Designing a minibinder against a putative bacteriocin transport accessory protein

The surface in question belongs to a putative bacteriocin transport accessory protein from Ignavigranum ruoffiae. It is built mostly from loops, with some helix alongside, and mixes charged, polar and hydrophobic side chains.

Target sequence, possibly one domain of the protein: MSNIQEQLDSFTSIDPAKAESLIQERNGNIIFVGRPNCPFCQKFIPKLYQVAQEHQLNVYYLFSQDPRYAKEIQDFRQKYGVETVPGLIYAGEEVKVRCDSSMTETKIAEFVQA

Starting binder, a helical design of 69 residues: SRRERRLRRRIRRYIKIMERRYGASAEGVKLTLRILYRKFRSRRARRILFEVFYEEFDIDMESEIKKLQ

Structure prediction before any mutation:
Amino acid sequence: MSNIQEQLDSFTSIDPAKAESLIQERNGNIIFVGRPNCPFCQKFIPKLYQVAQEHQLNVYYLFSQDPRYAKEIQDFRQKYGVETVPGLIYAGEEVKVRCDSSMTETKIAEFVQA
Amino acid sequence: SRRERRLRRRIRRYIKIMERRYGASAEGVKLTLRILYRKFRSRRARRILFEVFYEEFDIDMESEIKKLQ
Repeated sequence: MSNIQEQLDSFTSIDPAKAESLIQERNGNIIFVGRPNCPFCQKFIPKLYQVAQEHQLNVYYLFSQDPRYAKEIQDFRQKYGVETVPGLIYAGEEVKVRCDSSMTETKIAEFVQA
Repeated sequence: SRRERRLRRRIRRYIKIMERRYGASAEGVKLTLRILYRKFRSRRARRILFEVFYEEFDIDMESEIKKLQ
């Protein structure tokens, strides 16, 4: 059983410019917005990790409080409606966003079309 | 300060209680904030409330604060 940081380290860390590029690919990229010190993220991360491992998914990770990009992160989150963390983005042809740490693994898998 | 630490703990306790009733979605979090804003009236308490919600949820409070006023 992996701890939170190990689970988070399995995701691909990105900055907001890369997050925008990934969304614009419109091919099903999965982006998690959050941080390890958030208790609700701590509830969500293990579930997202499990889904990613079971379905061999690449999950991209945007650190929501990265001080290098504070304004860019604010603009990105406003543009896509990531109002709270944890936030999950599925960037298919339509971009879907859900900010709900209570999602079950089954609901997460359904959301990202796994 | 000790008074501020007690207030933060009280607010976090309320957040846990309200999660059971309203959930932890963005909509549930915003509803919880609105309810607690009406409960905590002083300038100090409201500052601490916003700080806790930012710490817990990274919520963008600017637009939500305006709706509360």

All structures and all shifts in binding here come from computation, with no measurement to confirm them. Mutations are always in the binder, and each design builds on the running best. That is initially the starting binder, which the model cannot place on the target with confidence.

Design 1. E55H+I59V changes a glutamate in helix 3 and an isoleucine in the following loop, neither with known contacts. Predicted binding is essentially unchanged, and the starting binder stays. Removing a charge and trimming a hydrophobic side chain leave the pose unsettled.

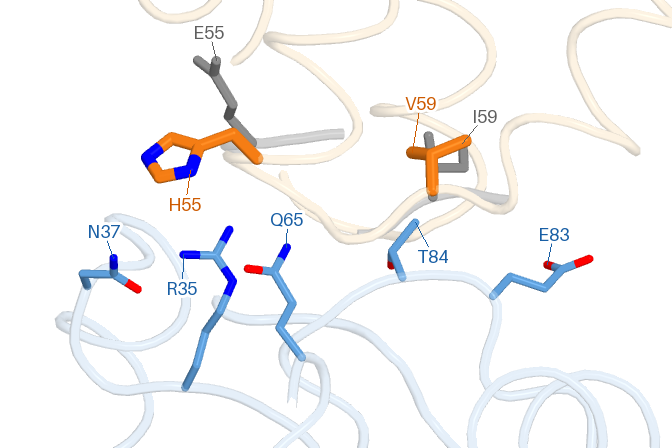
E55H+I59V near target R35, Q65, E83 and T84, with old side chains gray, new ones orange and target residues blue. The close-ups each come from a single predicted structure, whose polar contacts are dashed; some don't hold up in repeat predictions, and the text doesn't count them.

Design 2. E19F+D58L swaps acids for hydrophobic residues in helix 1 and the loop after helix 3, again with no known partners. The result is a predicted loss. With the pose still uncertain, neither mutation can be singled out.

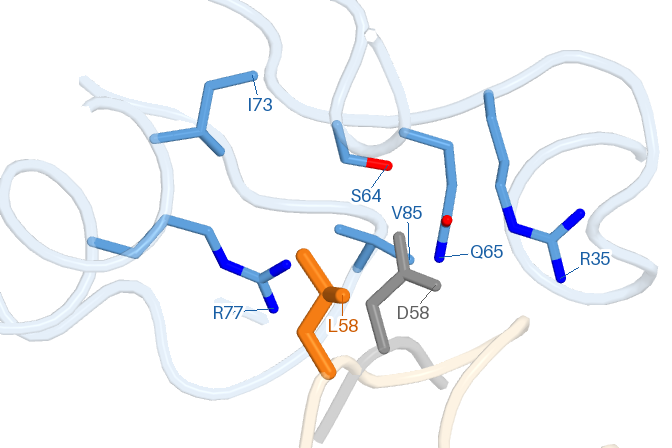
D58L with target R35, S64, Q65, R77 and V85.

Design 3. S25K+F57V adds a positive charge to the loop after helix 1 and removes an aromatic ring from helix 3. What the old residues touch is unknown. This design is predicted to bind worse, and it offers no reliable interface to explain why.

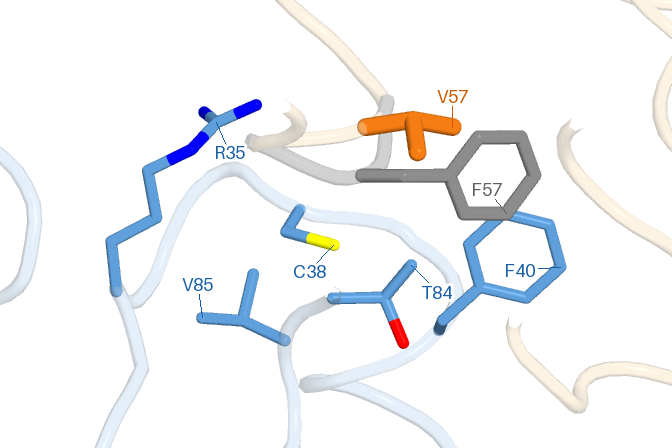
F57V with target R35, F40, T84 and V85.

Design 4. A24R+K30E+Y54D+E56R alters charges in the first loop and helices 2 and 3, all at positions without established contacts. Again the prediction is a loss. The binder remains unplaced, so the cause is unclear.

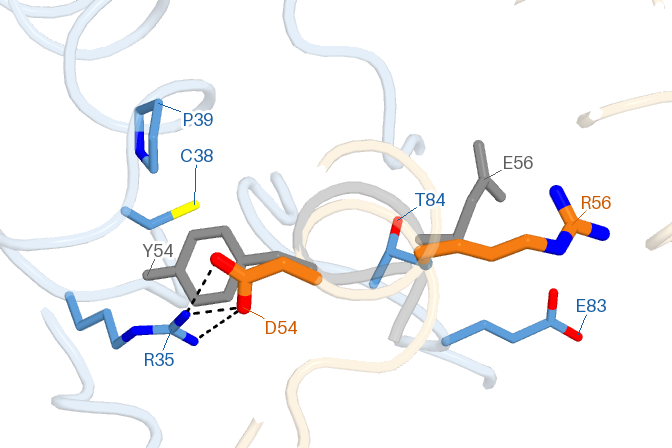
E56R and Y54D near target R35, P39 and T84, with the old binder laid onto the new pose.

Design 5. S25G+Y54H+E56K+F57L makes the first loop more flexible and rewrites the end of helix 3, where partners are still unknown. It is predicted to bind worse than the starting binder, with no trustworthy pose to interpret.

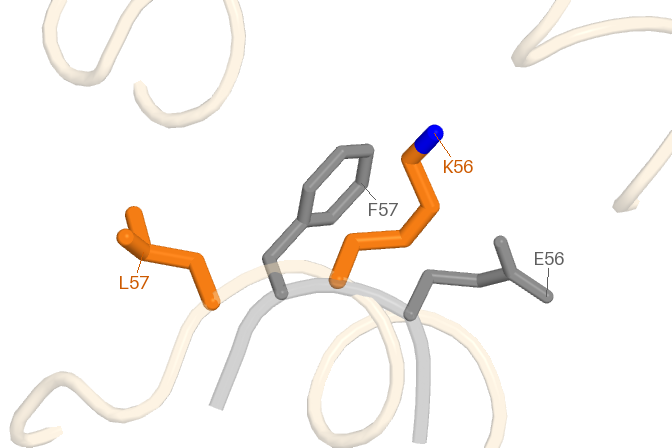
F57L and E56K, with the old binder laid onto the new pose and no target residue close enough to draw.

Design 6. D58N turns the loop aspartate, whose contacts are undefined, into a neutral amide of similar shape. A predicted loss follows. The pose is still uncertain, but this lone mutation hints that negative charge is useful here.

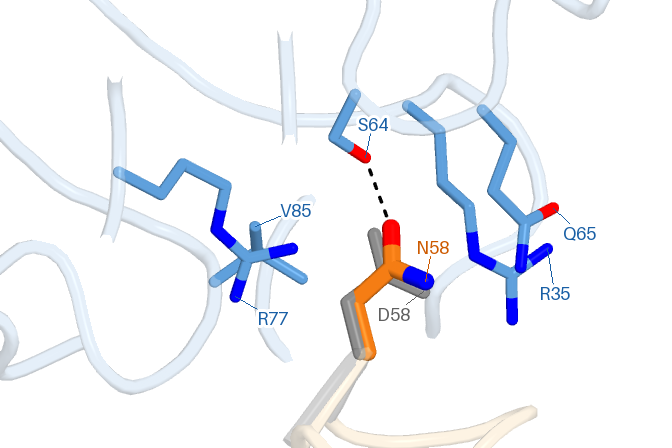
D58N with target R35, S64, Q65 and R77.

Design 7. I15L+D58E reshapes a helix 1 side chain and lengthens the loop acid by one carbon; neither old residue has a known partner. This is a predicted gain, and both mutations enter the running best, which now has a confident pose. Binder E58 forms salt bridges with target R35 and R77, hydrogen bonds to S64 and Q65, and packs against Q65 and V85. It also makes a backbone hydrogen bond to target R77. Binder L15 has no steady contact. Glutamate's extra reach plausibly lets it engage both arginines, although the mutations are not tested separately.

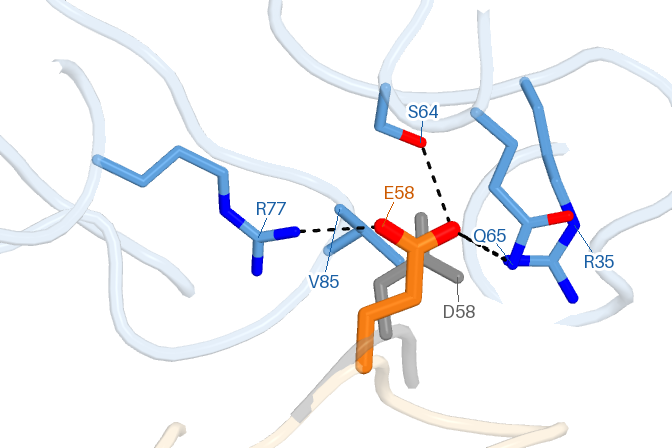
D58E with target R35, S64, Q65, R77 and V85.

Design 8. L7V+A24G+E51R+Y54R changes three helical positions without steady contacts, plus loop residue A24, which grazes target C99 through S102. The combination is predicted to bind worse. Binder G24 gains backbone hydrogen bonds with target S101 and S102, and binder E19 now packs against target K43. The other mutated residues stay off the interface, so the contacts do not explain the loss.

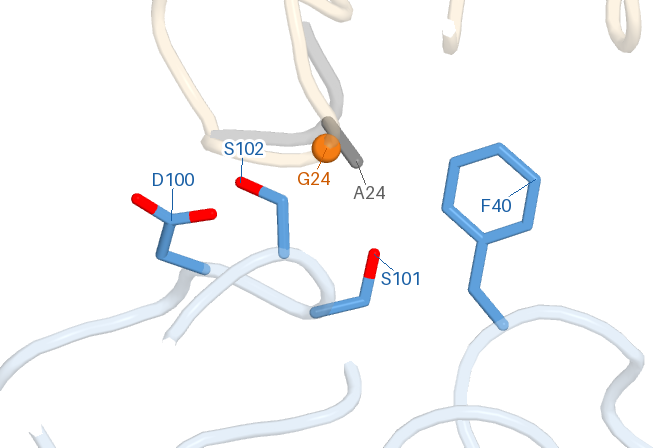
A24G with target F40, D100, S101 and S102.

Design 9. In E19W+K30R, the outgoing glutamate rests on target F40 and forms a salt bridge with K43, while the lysine pairs with target E83. The outcome is a predicted loss. Binder R30 keeps its salt bridge. Binder W19 gives up its own, packs on target F40, K43 and S102, and hydrogen bonds to S101. Binder A26 also meets target E83, and binder E27 no longer crowds that acid. The added contacts bring no predicted benefit; tryptophan may be too bulky, or R30 may be responsible.

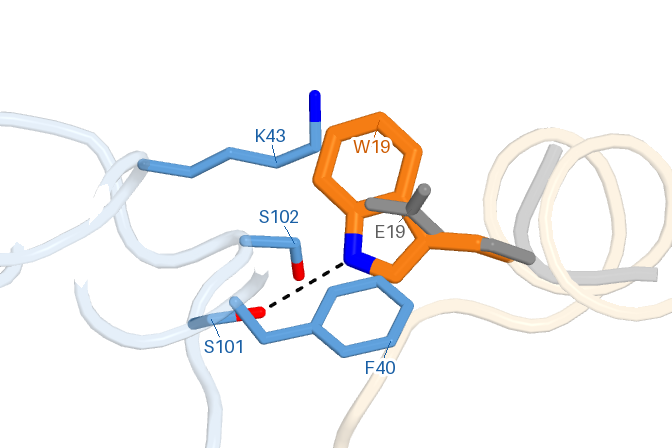
E19W with target F40, K43, S101 and S102.

Design 10. A24Q+E58K enlarges the alanine that brushes the target's C99–S102 loop and reverses the charge held by target R35 and R77. The predicted loss is large, and the confident pose disappears. Repulsion between lysine and those arginines is the likely cause, though glutamine could also crowd the loop.

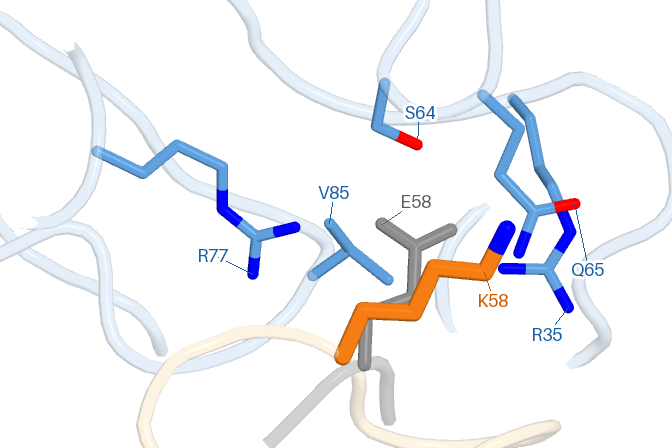
E58K with target R35, S64, Q65 and R77, the variant laid onto the earlier design's pose.

Design 11. F57Q replaces a ring that packs on target F40 and T84, at a position whose backbone hydrogen bonds to that of target V85. The variant is predicted to bind worse. Glutamine keeps these contacts, and binder Y54 adds a hydrogen bond to target Q65. A flexible, polar side chain probably covers this nonpolar patch less well than phenylalanine does.

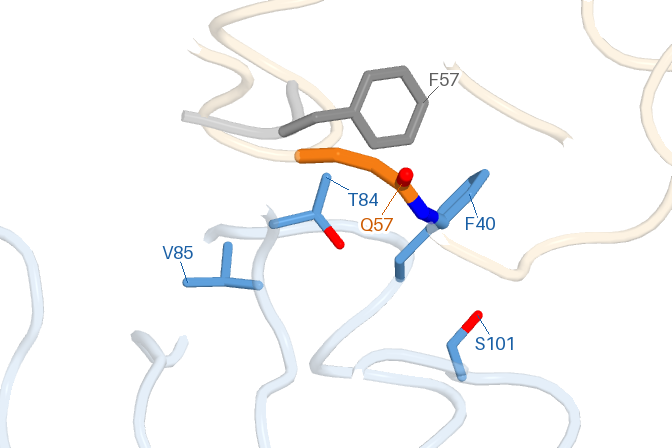
F57Q with target F40, T84, V85 and S101.

Design 12. E19M revisits the helix 1 glutamate that lies on target F40 and pairs with K43. It yields a predicted gain and joins the running best. Methionine keeps the F40 packing without the salt bridge. A pliable hydrophobic chain likely suits that ring better than a charged one, and may fit more easily than the aromatics in designs 2 and 9, though both came with other mutations.

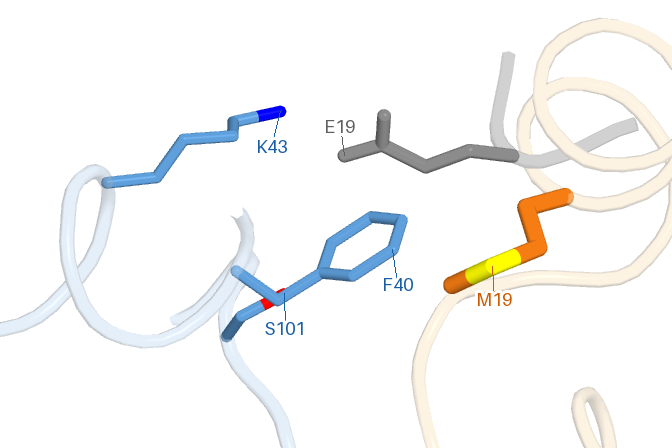
E19M with target F40, K43 and S101.

Design 13. K16E+G28A changes residues in helices 1 and 2 that have no steady target contact. The pair is predicted to bind better and is carried forward. Neither new residue has a steady contact either. Alanine may stabilize helix 2, and glutamate may temper the binder's positive charge, but the interface supplies no explanation.

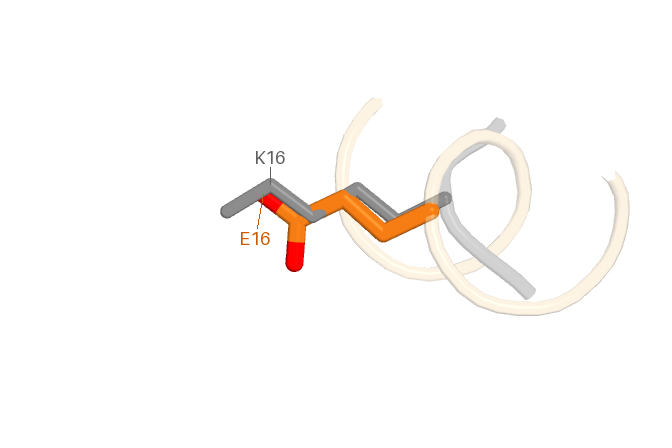
K16E, with no target residue close enough to draw.

Design 14. S25R+K30M+Y54K+F57M replaces a serine packed against target D100, the lysine paired with target E83, a tyrosine skimming target Q65, and the ring on target F40 and T84. This design is predicted to bind far worse and has no confident pose. Giving up the salt bridge and the aromatic packing together is a plausible cause, but the blame cannot be divided.

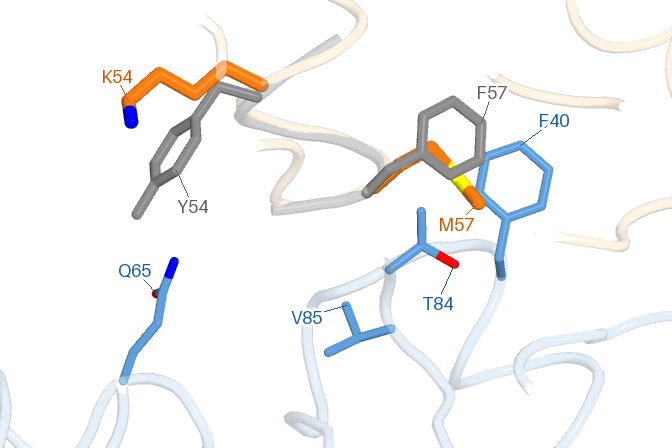
F57M and Y54K with target F40, Q65, T84 and V85.

Design 15. L15V+A26P+E55D+E58Q alters a leucine just reaching target F40, residues with backbone hydrogen bonds to target C99 (binder A26) and R35 (binder E55), and the glutamate between the arginines. A large predicted loss results. Binder V15 packs on target F40, and binder D55 keeps its bond. Proline, which has no backbone NH, packs on target E83, T84 and C99 but loses the hydrogen bond. Binder Q58 retains contacts with target S64, R77 and V85, yet loses Q65 and the salt bridges. The missing charge and backbone bond are the likeliest causes.

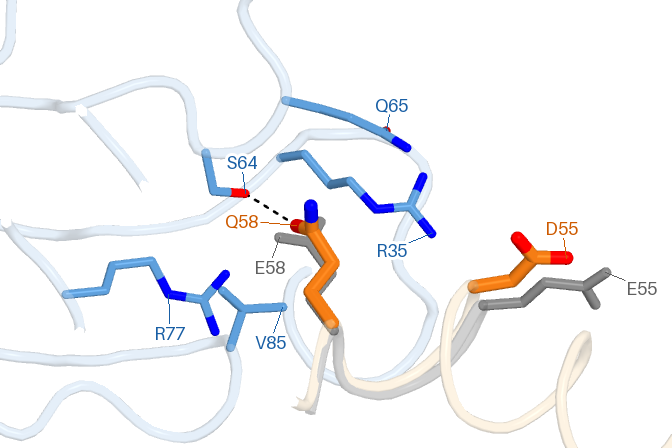
E58Q and E55D with target R35, S64, Q65 and R77.

Design 16. L15V+R21K+A24G+S63K changes the leucine grazing target F40, the alanine beside the target's C99–S102 loop, and residues in helices 1 and 4 without steady contacts. It brings a large predicted gain and becomes the running best. Binder V15 packs on target F40, while binder G24 makes backbone hydrogen bonds with target S101 and S102. Binder K63 brushes target E83, and binder K21 stays clear. Elsewhere, binder E16 forms a salt bridge with target K43, and binder S25 adds a backbone hydrogen bond to target D100. Glycine may let the two loops fit more closely. Still, A24G and L15V each appear earlier in a predicted loss, so credit belongs to the combination.

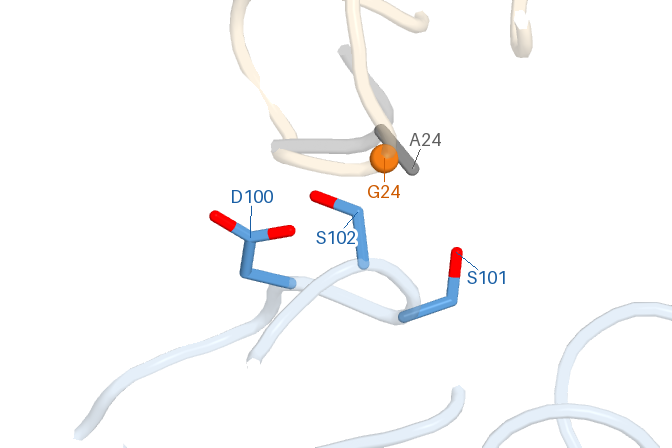
A24G with target D100, S101 and S102.

Design 16 is the overall best, predicted to bind far better than the start, with a confident interface. It carries I15V+K16E+E19M+R21K+A24G+G28A+D58E+S63K.

Final sequence: SRRERRLRRRIRRYVEIMMRKYGGSAEAVKLTLRILYRKFRSRRARRILFEVFYEEFEIDMEKEIKKLQ

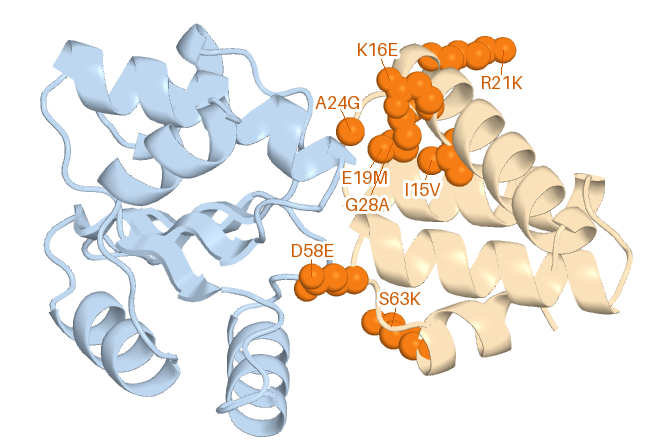
The final complex, with the target pale blue, the binder pale orange and side chains that differ from the start as orange spheres.

So what does this target want? The predictions favor glutamate at binder position 58, reaching target R35 and R77. Designs with a shorter acid, a neutral residue or lysine there all fare worse. Around target F40 and T84, they favor nonpolar cover: phenylalanine at binder 57 and methionine at 19, each supported by a single mutation, and more tentatively valine at 15.

The best model also uses backbone hydrogen bonds, joining binder G24, S25 and A26 to target C99 through S102, and binder F57 to target V85. Complementary charges complete the interface, with binder E16 on target K43 and binder K30 on target E83.

The predictions argue against removing the charge at binder 58 or putting a polar residue at 57. On weaker evidence from combined mutations, they also disfavor aromatics at 19, large residues at 24 and proline at 26.